The target is an MJ0042-type zinc finger domain-containing protein from Bradyrhizobium.

Target sequence: MAEVAKEGKRAMAEETCPNCGAVYEVKYVRMPIPDTDTVECDVCGERLAAWSNATQWPEYTLVKRPDGR

Starting antibody Fv, numbered sequentially along each chain (H: heavy, L: light; target residues unprefixed): VH: EVQLVESGAEVKKPGASVKVSCKASGYTSTDYFIHWVRQAPGQRLEWMGWINSDYDYTKYSQKFQDRVTITRDTSASTAYMELSSLRSEDTAIYYCARSDYRYDYIRGKRYLSSLHYWGQGTLVTVSS VL: QSALTQPASVSGSPGQSITISCTGTSSDVLKSKRVSWFQQHPGKAPKLMLYDVSNRPSGVSSRFSGSKSGNTASLTISGLQAEDEADYYCSSIISGGMTVFGGGTKLTVL

A model of the two together, with the target as the first chain:
Amino acid sequence: MAEVAKEGKRAMAEETCPNCGAVYEVKYVRMPIPDTDTVECDVCGERLAAWSNATQWPEYTLVKRPDGR
Amino acid sequence: EVQLVESGAEVKKPGASVKVSCKASGYTSTDYFIHWVRQAPGQRLEWMGWINSDYDYTKYSQKFQDRVTITRDTSASTAYMELSSLRSEDTAIYYCARSDYRYDYIRGKRYLSSLHYWGQGTLVTVSS
Amino acid sequence: QSALTQPASVSGSPGQSITISCTGTSSDVLKSKRVSWFQQHPGKAPKLMLYDVSNRPSGVSSRFSGSKSGNTASLTISGLQAEDEADYYCSSIISGGMTVFGGGTKLTVL
Repeated sequence: MAEVAKEGKRAMAEETCPNCGAVYEVKYVRMPIPDTDTVECDVCGERLAAWSNATQWPEYTLVKRPDGR
Repeated sequence: EVQLVESGAEVKKPGASVKVSCKASGYTSTDYFIHWVRQAPGQRLEWMGWINSDYDYTKYSQKFQDRVTITRDTSASTAYMELSSLRSEDTAIYYCARSDYRYDYIRGKRYLSSLHYWGQGTLVTVSS
Repeated sequence: QSALTQPASVSGSPGQSITISCTGTSSDVLKSKRVSWFQQHPGKAPKLMLYDVSNRPSGVSSRFSGSKSGNTASLTISGLQAEDEADYYCSSIISGGMTVFGGGTKLTVL
């Protein structure tokens, strides 16, 4: 039921944290048992996704850290 | 093996500031967060905020955001928590705690884990 | 006050199993699977007993187990022992990336 926001007709290949700019590769996982969870940014803790009772949800892999200052 | 050692107890007057340090030892990892958690006598744990080990990204509890500043000195493996405009109700033990990334060997991915490591606590007493 | 509600106290006899609940004040509070449980003896720093709902850190007895259903997480201690008498806190990550602790539960072993 729940779907993480996504654009267009294909799953997002990359997403950027709106708070710190870290870049993630996003891959959708499909499983028969429903899941409920959230994902927070590895760098700044900003919530990137949340879903409830879903059989399809995003997995995030950090691919580029923000430029540190 | 990770150890967090906090600075010593402090006695402060109302209106002053206190700065508590938290030095990490026994490793060189760069992917962790330092949290600050306080506990007034006989009271519950209160989360104050956190800082990333490598970046100046912080999160603060709304209760404390106007008075707390969390900083770091990565070269010294040390984080700091400064609480300003102290009141008698700020008398508490102030803990630092650390959340590290861990590796999930089943899924082949790393993830940010919970507060596995805690400092010994720093008693801050605010009295006139 | 706290976004996570725990009973103020729970008691049990040696050898029994007990369960401590942790309920979010809204459905969003315990949506994350980053739910932890901490044990605290008087005068000591908290000790992590469970993380990610049910994972035990190295050195934590298998008598401690955890679960989550809907908006409630639970800590179960089987084979209750005198040294289990302590305060227990749940925690989770909430919207905005912040951490929250429950109000704590005093476990008494009779």

All structures and binding outcomes here are predictions from modeling, not measurements.

## Variant 1

H:D31Y/H:Y55Q is a predicted loss for binding. In CDR-H1, H:D31 forms a salt bridge with R65; the tyrosine instead lies against D42 and R65 and hydrogen-bonds to the D42 and V43 backbone. In CDR-H2, H:Y55 rests on V43, R65 and P66, whereas glutamine offers only a hydrogen bond to the P66 backbone. H:D54 picks up V43 contact and an R65 salt bridge, but the new contacts apparently cannot replace the old.

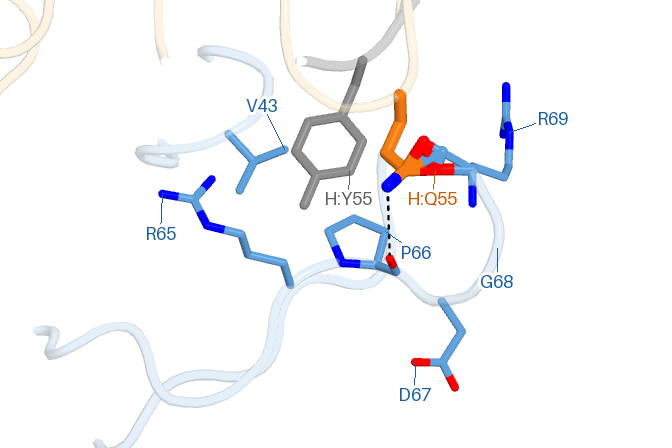
H:Y55Q beside V43, R65 and P66, with the old side chain gray, the new one orange and target residues blue. Throughout, dashed lines are the polar contacts of just the one model drawn; the text follows the consensus of the predictions, so the two can differ.

## Variant 2

Against the target, H:W50G/H:Y57R/H:R107Y/L:R34Q is predicted to perform far worse than the reference, still the starting design. No reliable complex emerges, so only the old contacts offer clues. H:W50 covers C44 and G45, and H:Y57 covers C20, V43, C44 and P66. L:R34 pairs with D37 and E40 and hydrogen-bonds to T38, while H:R107 only grazes E59. Removing two aromatic rings and an acid-binding charge together plausibly strips too much from the interface.

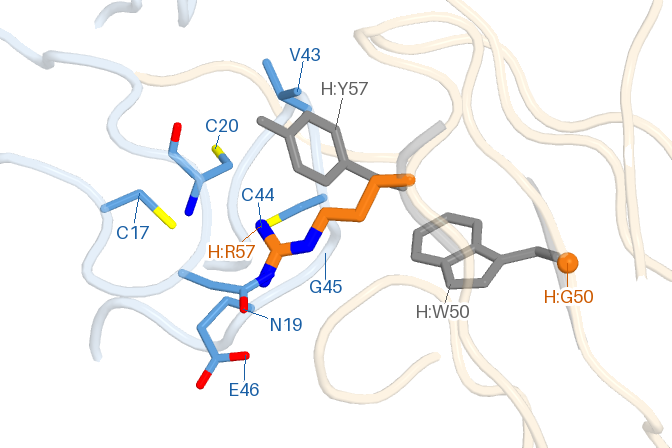
H:Y57R/H:W50G near C20, V43, C44 and G45, overlaid on the reference pose.

## Variant 3

H:I106G/H:K109F makes predicted binding about the same. Both sit in CDR-H3, where position 106 has no lasting target contact either way. H:K109 gives up its salt bridge with E59, which the phenylalanine merely brushes, and H:Y101 gains a hydrogen bond to the V43 backbone. The E59 pairing seems dispensable, but the reference stays.

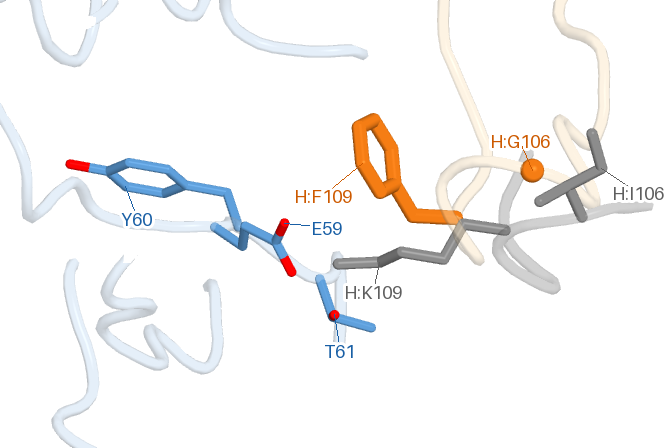
H:K109F/H:I106G beside E59, Y60 and T61.

## Variant 4

In the presence of H:S29F/H:I106G/H:K109F/L:S95N, predicted binding appears enhanced, and this becomes the reference. The pose shifts. H:F109 leaves E59 to lie against E40 and makes a backbone hydrogen bond to D42. In CDR-L3, L:N95 settles against R47, which serine only skimmed. H:G106 grazes Y60, and position 29 stays off the target.

New salt bridges join H:D54 to R69 and H:R107 to D37, and H:G108 bonds to Y60 backbone to backbone. The H:D31–R65 bridge and the L:I93 backbone bond to R47 disappear. Since the CDR-H3 pair alone is neutral, the gain seems to need H:S29F, L:S95N or both.

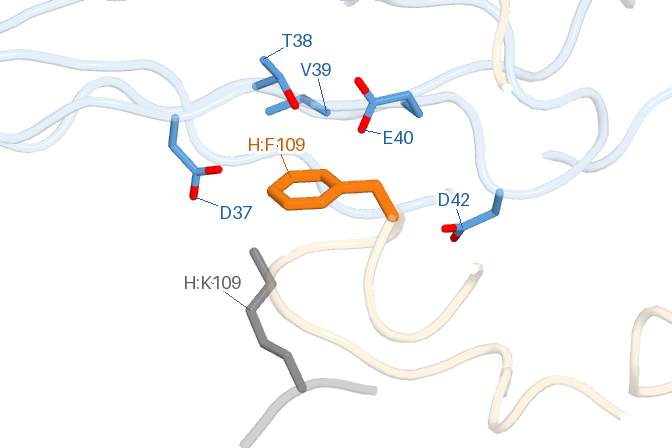
H:K109F near E40 and D42, with the old binder overlaid on the new pose.

## Variant 5

H:W50Y/H:Y55R/H:R107I/L:S32G in the binder: likely a much poorer binder than the reference. The model cannot place it with confidence. In the reference, H:W50 covers C44 and G45, H:Y55 lies on V43, P66 and R69, H:R107 pairs with D37, and L:S32 contacts and hydrogen-bonds to T38. With all four disturbed, no single cause stands out.

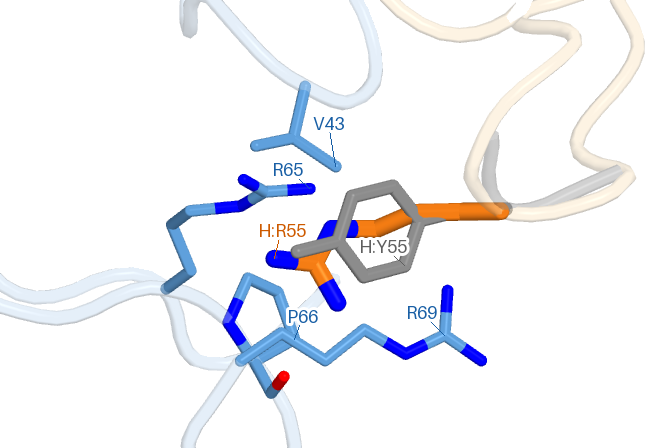
H:Y55R near V43, R65, P66 and R69, overlaid on the reference pose.

## Variant 6

H:Y55L/H:Y103S/H:Y105F/L:G97F is likely a setback. Leucine at H:55 keeps V43 and reaches D67 but lets go of P66 and R69, suggesting that a flat ring spans this patch better. H:103 and H:105 stay clear of the target. L:F97 makes fuller contact with G45 than glycine does, yet the L:N95–R47 contact goes, along with the H:D54–R69 and H:G108–Y60 backbone bonds.

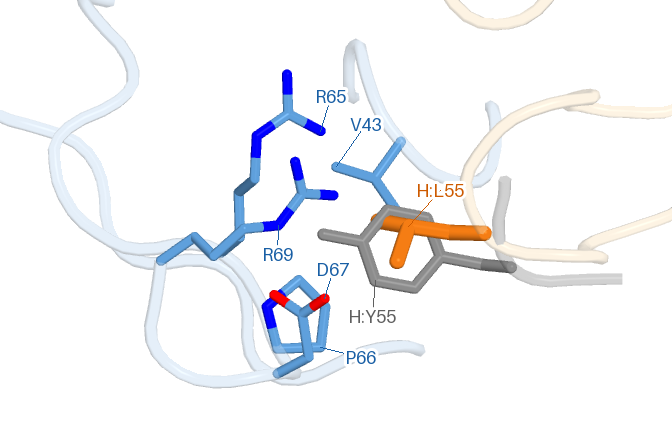
H:Y55L among V43, P66, D67 and R69.

## Variant 7

H:Y55R/L:N95L is a loss for binding in the model. Leucine preserves the L:95 contact with R47. H:R55 lies against V43, R65 and R69 and hydrogen-bonds to the R69 backbone, but it loses P66 and brings positive charge close to R65. Repulsion may add to the cost of losing the ring. The H:D54–R69 and H:G108–Y60 backbone bonds again disappear.

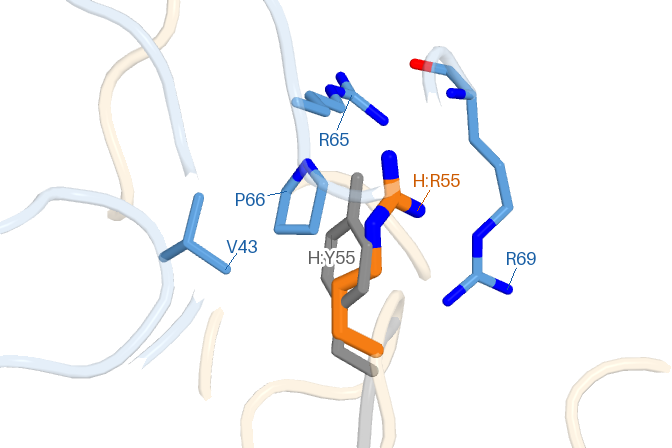
H:Y55R beside V43, R65, P66 and R69.

## Variant 8

Against the target, H:F33V/H:Y55H/H:R107P/L:I94V is predicted to fare far worse than the reference. Its placement is uncertain. H:F33 only brushes D42 and V43, and L:I94 brushes R47, so the likelier costs are the smaller, more polar ring at H:55 and the proline at H:107, which cannot pair with D37 and constrains the loop.

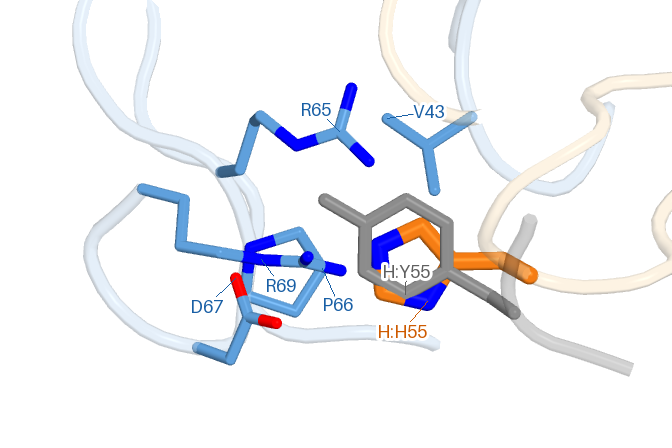
H:Y55H near V43, R65, P66 and R69.

## Variant 9

L:R34L/L:I93R makes predicted binding much weaker. In CDR-L1, L:R34 forms a salt bridge with D37 and hydrogen-bonds to both the side chain and backbone of T38; leucine keeps none of this. L:R93 turns a packing contact with E40 into a salt bridge, but a charge here evidently does not compensate. CDR-H3 also loses its backbone bonds to Y60 and D42.

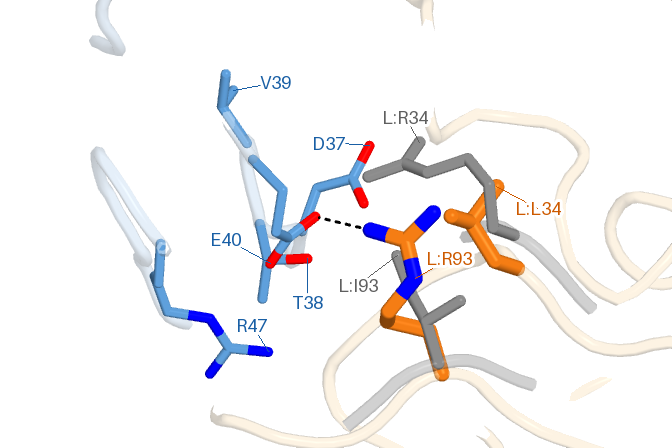
L:R34L/L:I93R beside D37, T38 and E40.

## Variant 10

In the presence of H:F109Y/L:G97R, predicted binding appears greatly diminished. No dependable pose is found. H:F109 sits against E40 with its backbone bonded to D42, and L:G97 lies just within reach of G45. The added hydroxyl or the long, charged arginine may be hard to accommodate, but the two effects cannot be separated.

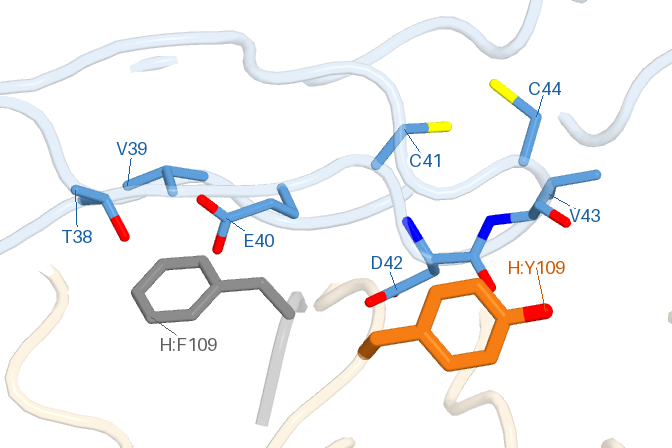
H:F109Y near E40, C41 and D42, overlaid on the reference pose.

## Variant 11

H:N52H/H:F109L in the binder: likely far poorer at binding than the reference. In CDR-H2, H:N52 hydrogen-bonds to the V43 backbone, whereas histidine only leans on V43. H:L109 holds neither E40 nor D42. The pose shifts, and the H:R107–D37 and H:G108–Y60 links break. Hydrophobicity alone may not be enough at H:109.

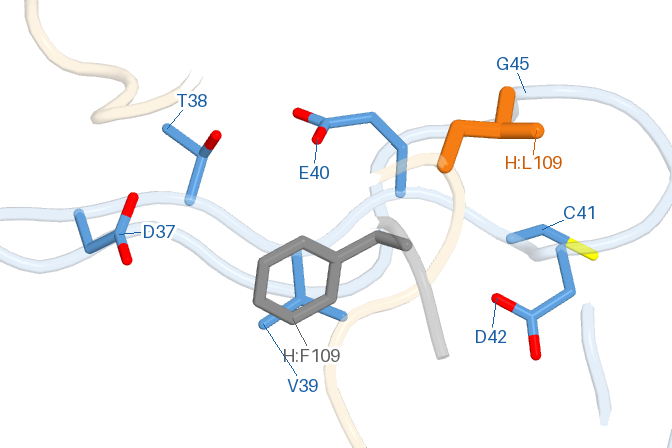
H:F109L near E40, C41 and D42.

## Variant 12

H:N52S/H:Y103F is likely a step backward. Serine at H:52 only skims V43, perhaps being too short to make the asparagine's hydrogen bond. H:F103 reaches D42, V43 and R65, where tyrosine has no stable contact, but the pose shifts and the H:D54–R69 and H:G108–Y60 backbone bonds go. The added packing does not appear to cover these losses.

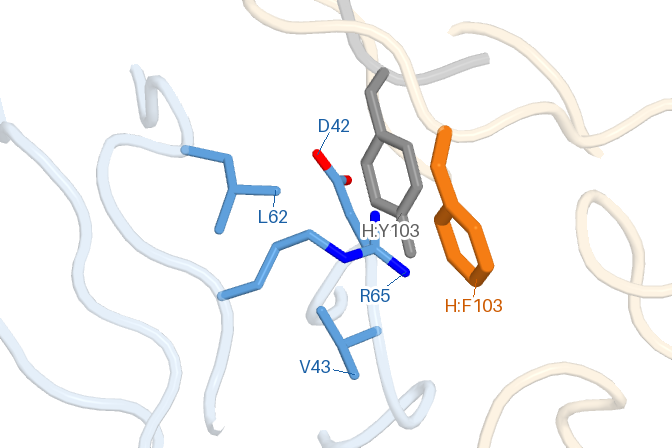
H:Y103F beside D42, V43 and R65.

## Variant 13

H:D54S/H:Y101N/L:R34K/L:I93K is a large predicted loss for binding. H:S54 keeps the backbone bond to R69 but loses the salt bridges with R65 and R69. L:K34 retains the charge yet holds neither D37 nor T38, suggesting that arginine's branched set of hydrogen-bond donors matters. L:K93 still lies against E40, and H:N101 brushes D42. CDR-H3 loses its links to D37, Y60 and D42.

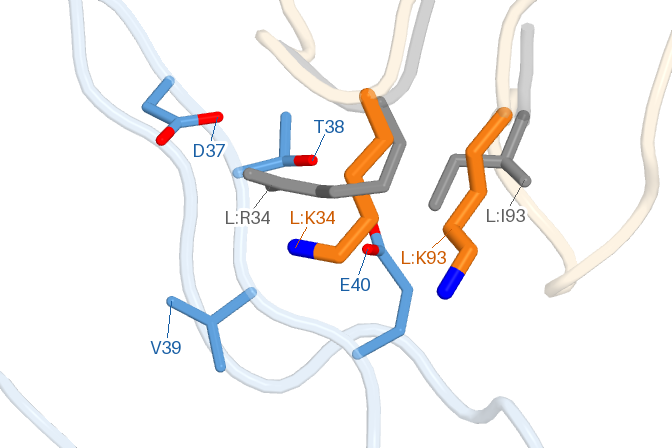
L:R34K/L:I93K beside D37, T38 and E40.

## Variant 14

Against the target, H:R107H/L:I94Q/L:N95E/L:G97E is expected to perform far worse than the reference. The model settles on no trustworthy arrangement. The replacements remove the arginine that pairs with D37 and alter the CDR-L3 residues facing R47 and G45. Glutamate might suit R47, but two new negative charges could be unwelcome on a largely acidic target surface.

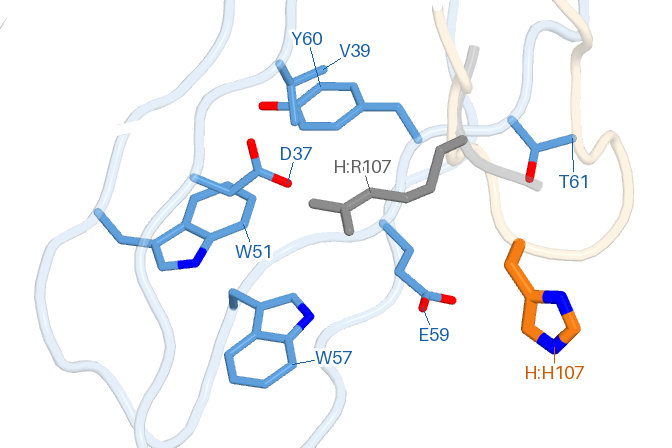
H:R107H near D37, V39 and Y60, overlaid on the reference pose.

## Variant 15

H:F33Y/L:I93N makes modeled binding weaker. H:Y33 hydrogen-bonds to the backbone of D42 and V43, which phenylalanine only grazes. L:N93, however, loses the isoleucine's contact with E40. That packing may be worth more than the new bonds, or burying the hydroxyl may carry its own cost.

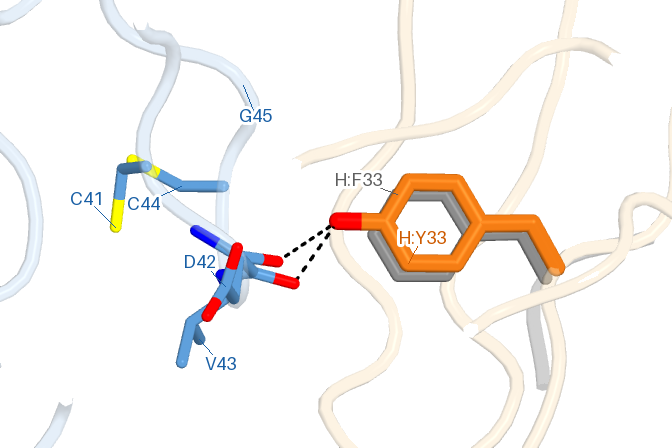
H:F33Y beside D42, V43 and C44.

## Variant 16

In the presence of H:Y101H/L:K31T, predicted binding appears essentially unaffected, and the reference stays. H:101 has no persistent contact with either side chain. L:T31 keeps T38 but loses the lysine's contact with T36 and hydrogen bond to S52. The CDR-H3 backbone bonds to Y60 and D42 also go, so these contacts seem to leave some latitude.

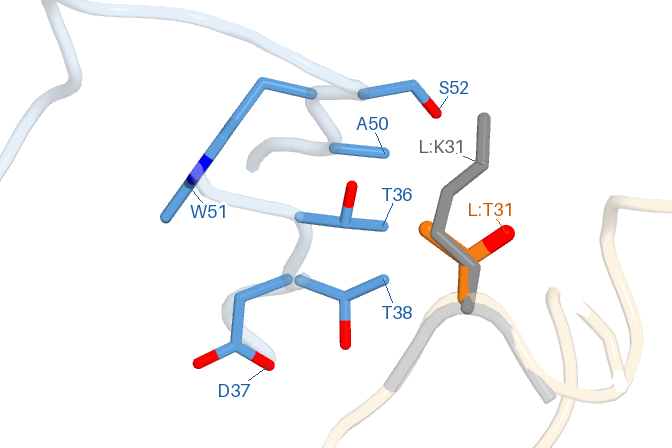
L:K31T beside T36, T38 and S52.

## Variant 17

H:N52F/H:R107N in the binder: likely a much weaker binder than the reference. The complex cannot be modeled reliably. Phenylalanine cannot donate the H:N52 hydrogen bond to V43 and may crowd the site, while asparagine lacks the reach and charge that let H:R107 pair with D37. Either could contribute.

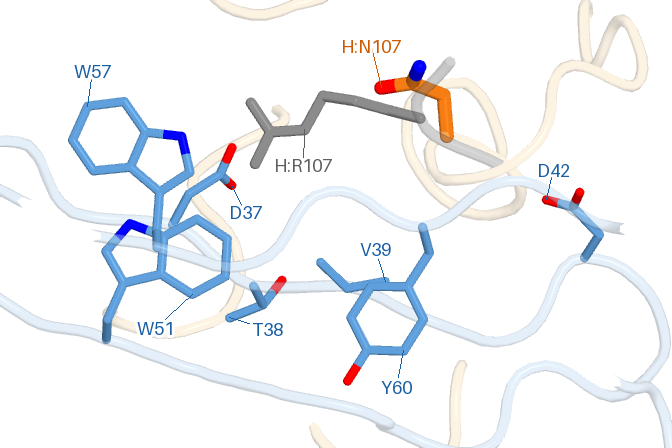
H:R107N near D37, V39 and Y60, overlaid on the reference pose.

## Variant 18

H:S99P/H:Y101K is likely an improvement and becomes the reference. Neither CDR-H3 position holds the target before or after, so the effect is probably indirect, perhaps through loop shape or added positive charge. H:Y103 now rests on V43, H:D104 pairs with R65, and H:Y55 hydrogen-bonds to the P66 backbone. The H:R107–D37 bridge, the H:G108–Y60 bond and the L:S32 packing against T38 are lost, so none is essential here.

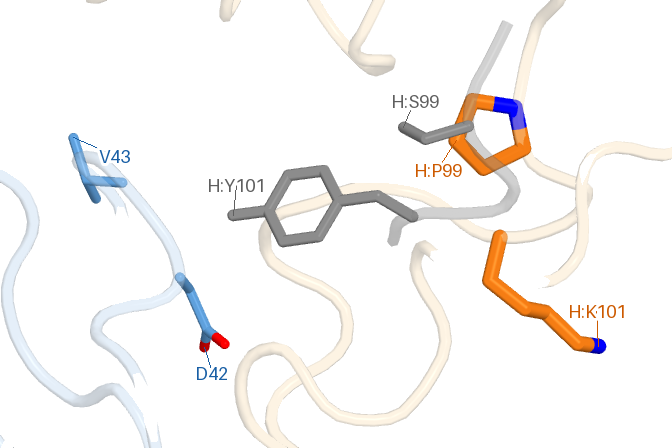
H:Y101K/H:S99P near D42 and V43.

## The resulting design

Variant 18 is the best overall, carrying H:S29F/H:S99P/H:Y101K/H:I106G/H:K109F/L:S95N. It is predicted to bind far better than the starting design, with a confidently modeled interface.

Sequence: VH: EVQLVESGAEVKKPGASVKVSCKASGYTFTDYFIHWVRQAPGQRLEWMGWINSDYDYTKYSQKFQDRVTITRDTSASTAYMELSSLRSEDTAIYYCARPDKRYDYGRGFRYLSSLHYWGQGTLVTVSS VL: QSALTQPASVSGSPGQSITISCTGTSSDVLKSKRVSWFQQHPGKAPKLMLYDVSNRPSGVSSRFSGSKSGNTASLTISGLQAEDEADYYCSSIINGGMTVFGGGTKLTVL

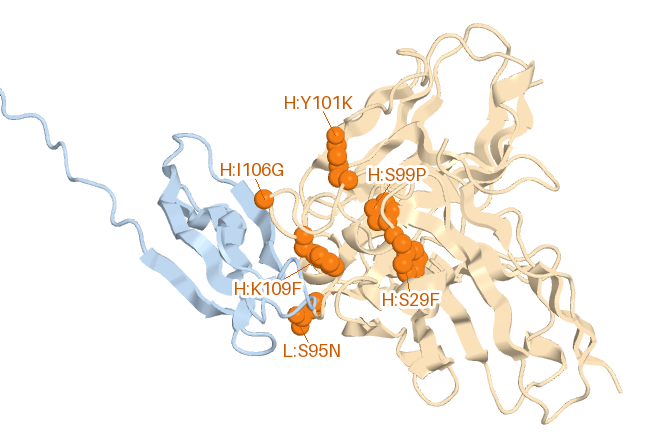
The whole final complex, with the target pale blue, the binder pale orange and side chains that differ from the start as orange spheres.

## What the predictions favor

Around C20, V43, C44 and G45, the predictions favor the aromatic cover of H:W50 and H:Y57, with H:N52 bonding to the V43 backbone. The neighboring basic patch suits a tyrosine at H:55, lying across V43, P66 and R69, and acidic partners: H:D54 for R65 and R69, and H:D104 for R65.

The acidic strand from D35 to E40 suits positive side chains: L:K33 for D35, and specifically arginine at L:34 for D37, T38 and E40. In CDR-H3, H:F109 lies along E40, C41 and D42, and both its backbone and that of H:G108 bond to D42. L:N95 contacts R47. Replacements away from the contact surface accompany both gains, while L:31 and H:101 tolerate some change.

The predictions argue against replacing H:N52, H:Y55, H:F109 or L:R34, putting positive charge beside R65, or making L:I93 polar or charged. Every variant that replaces H:R107 also fares much worse, although the best design does without its salt bridge. Because replacements always come in groups, these preferences are inferences from combinations.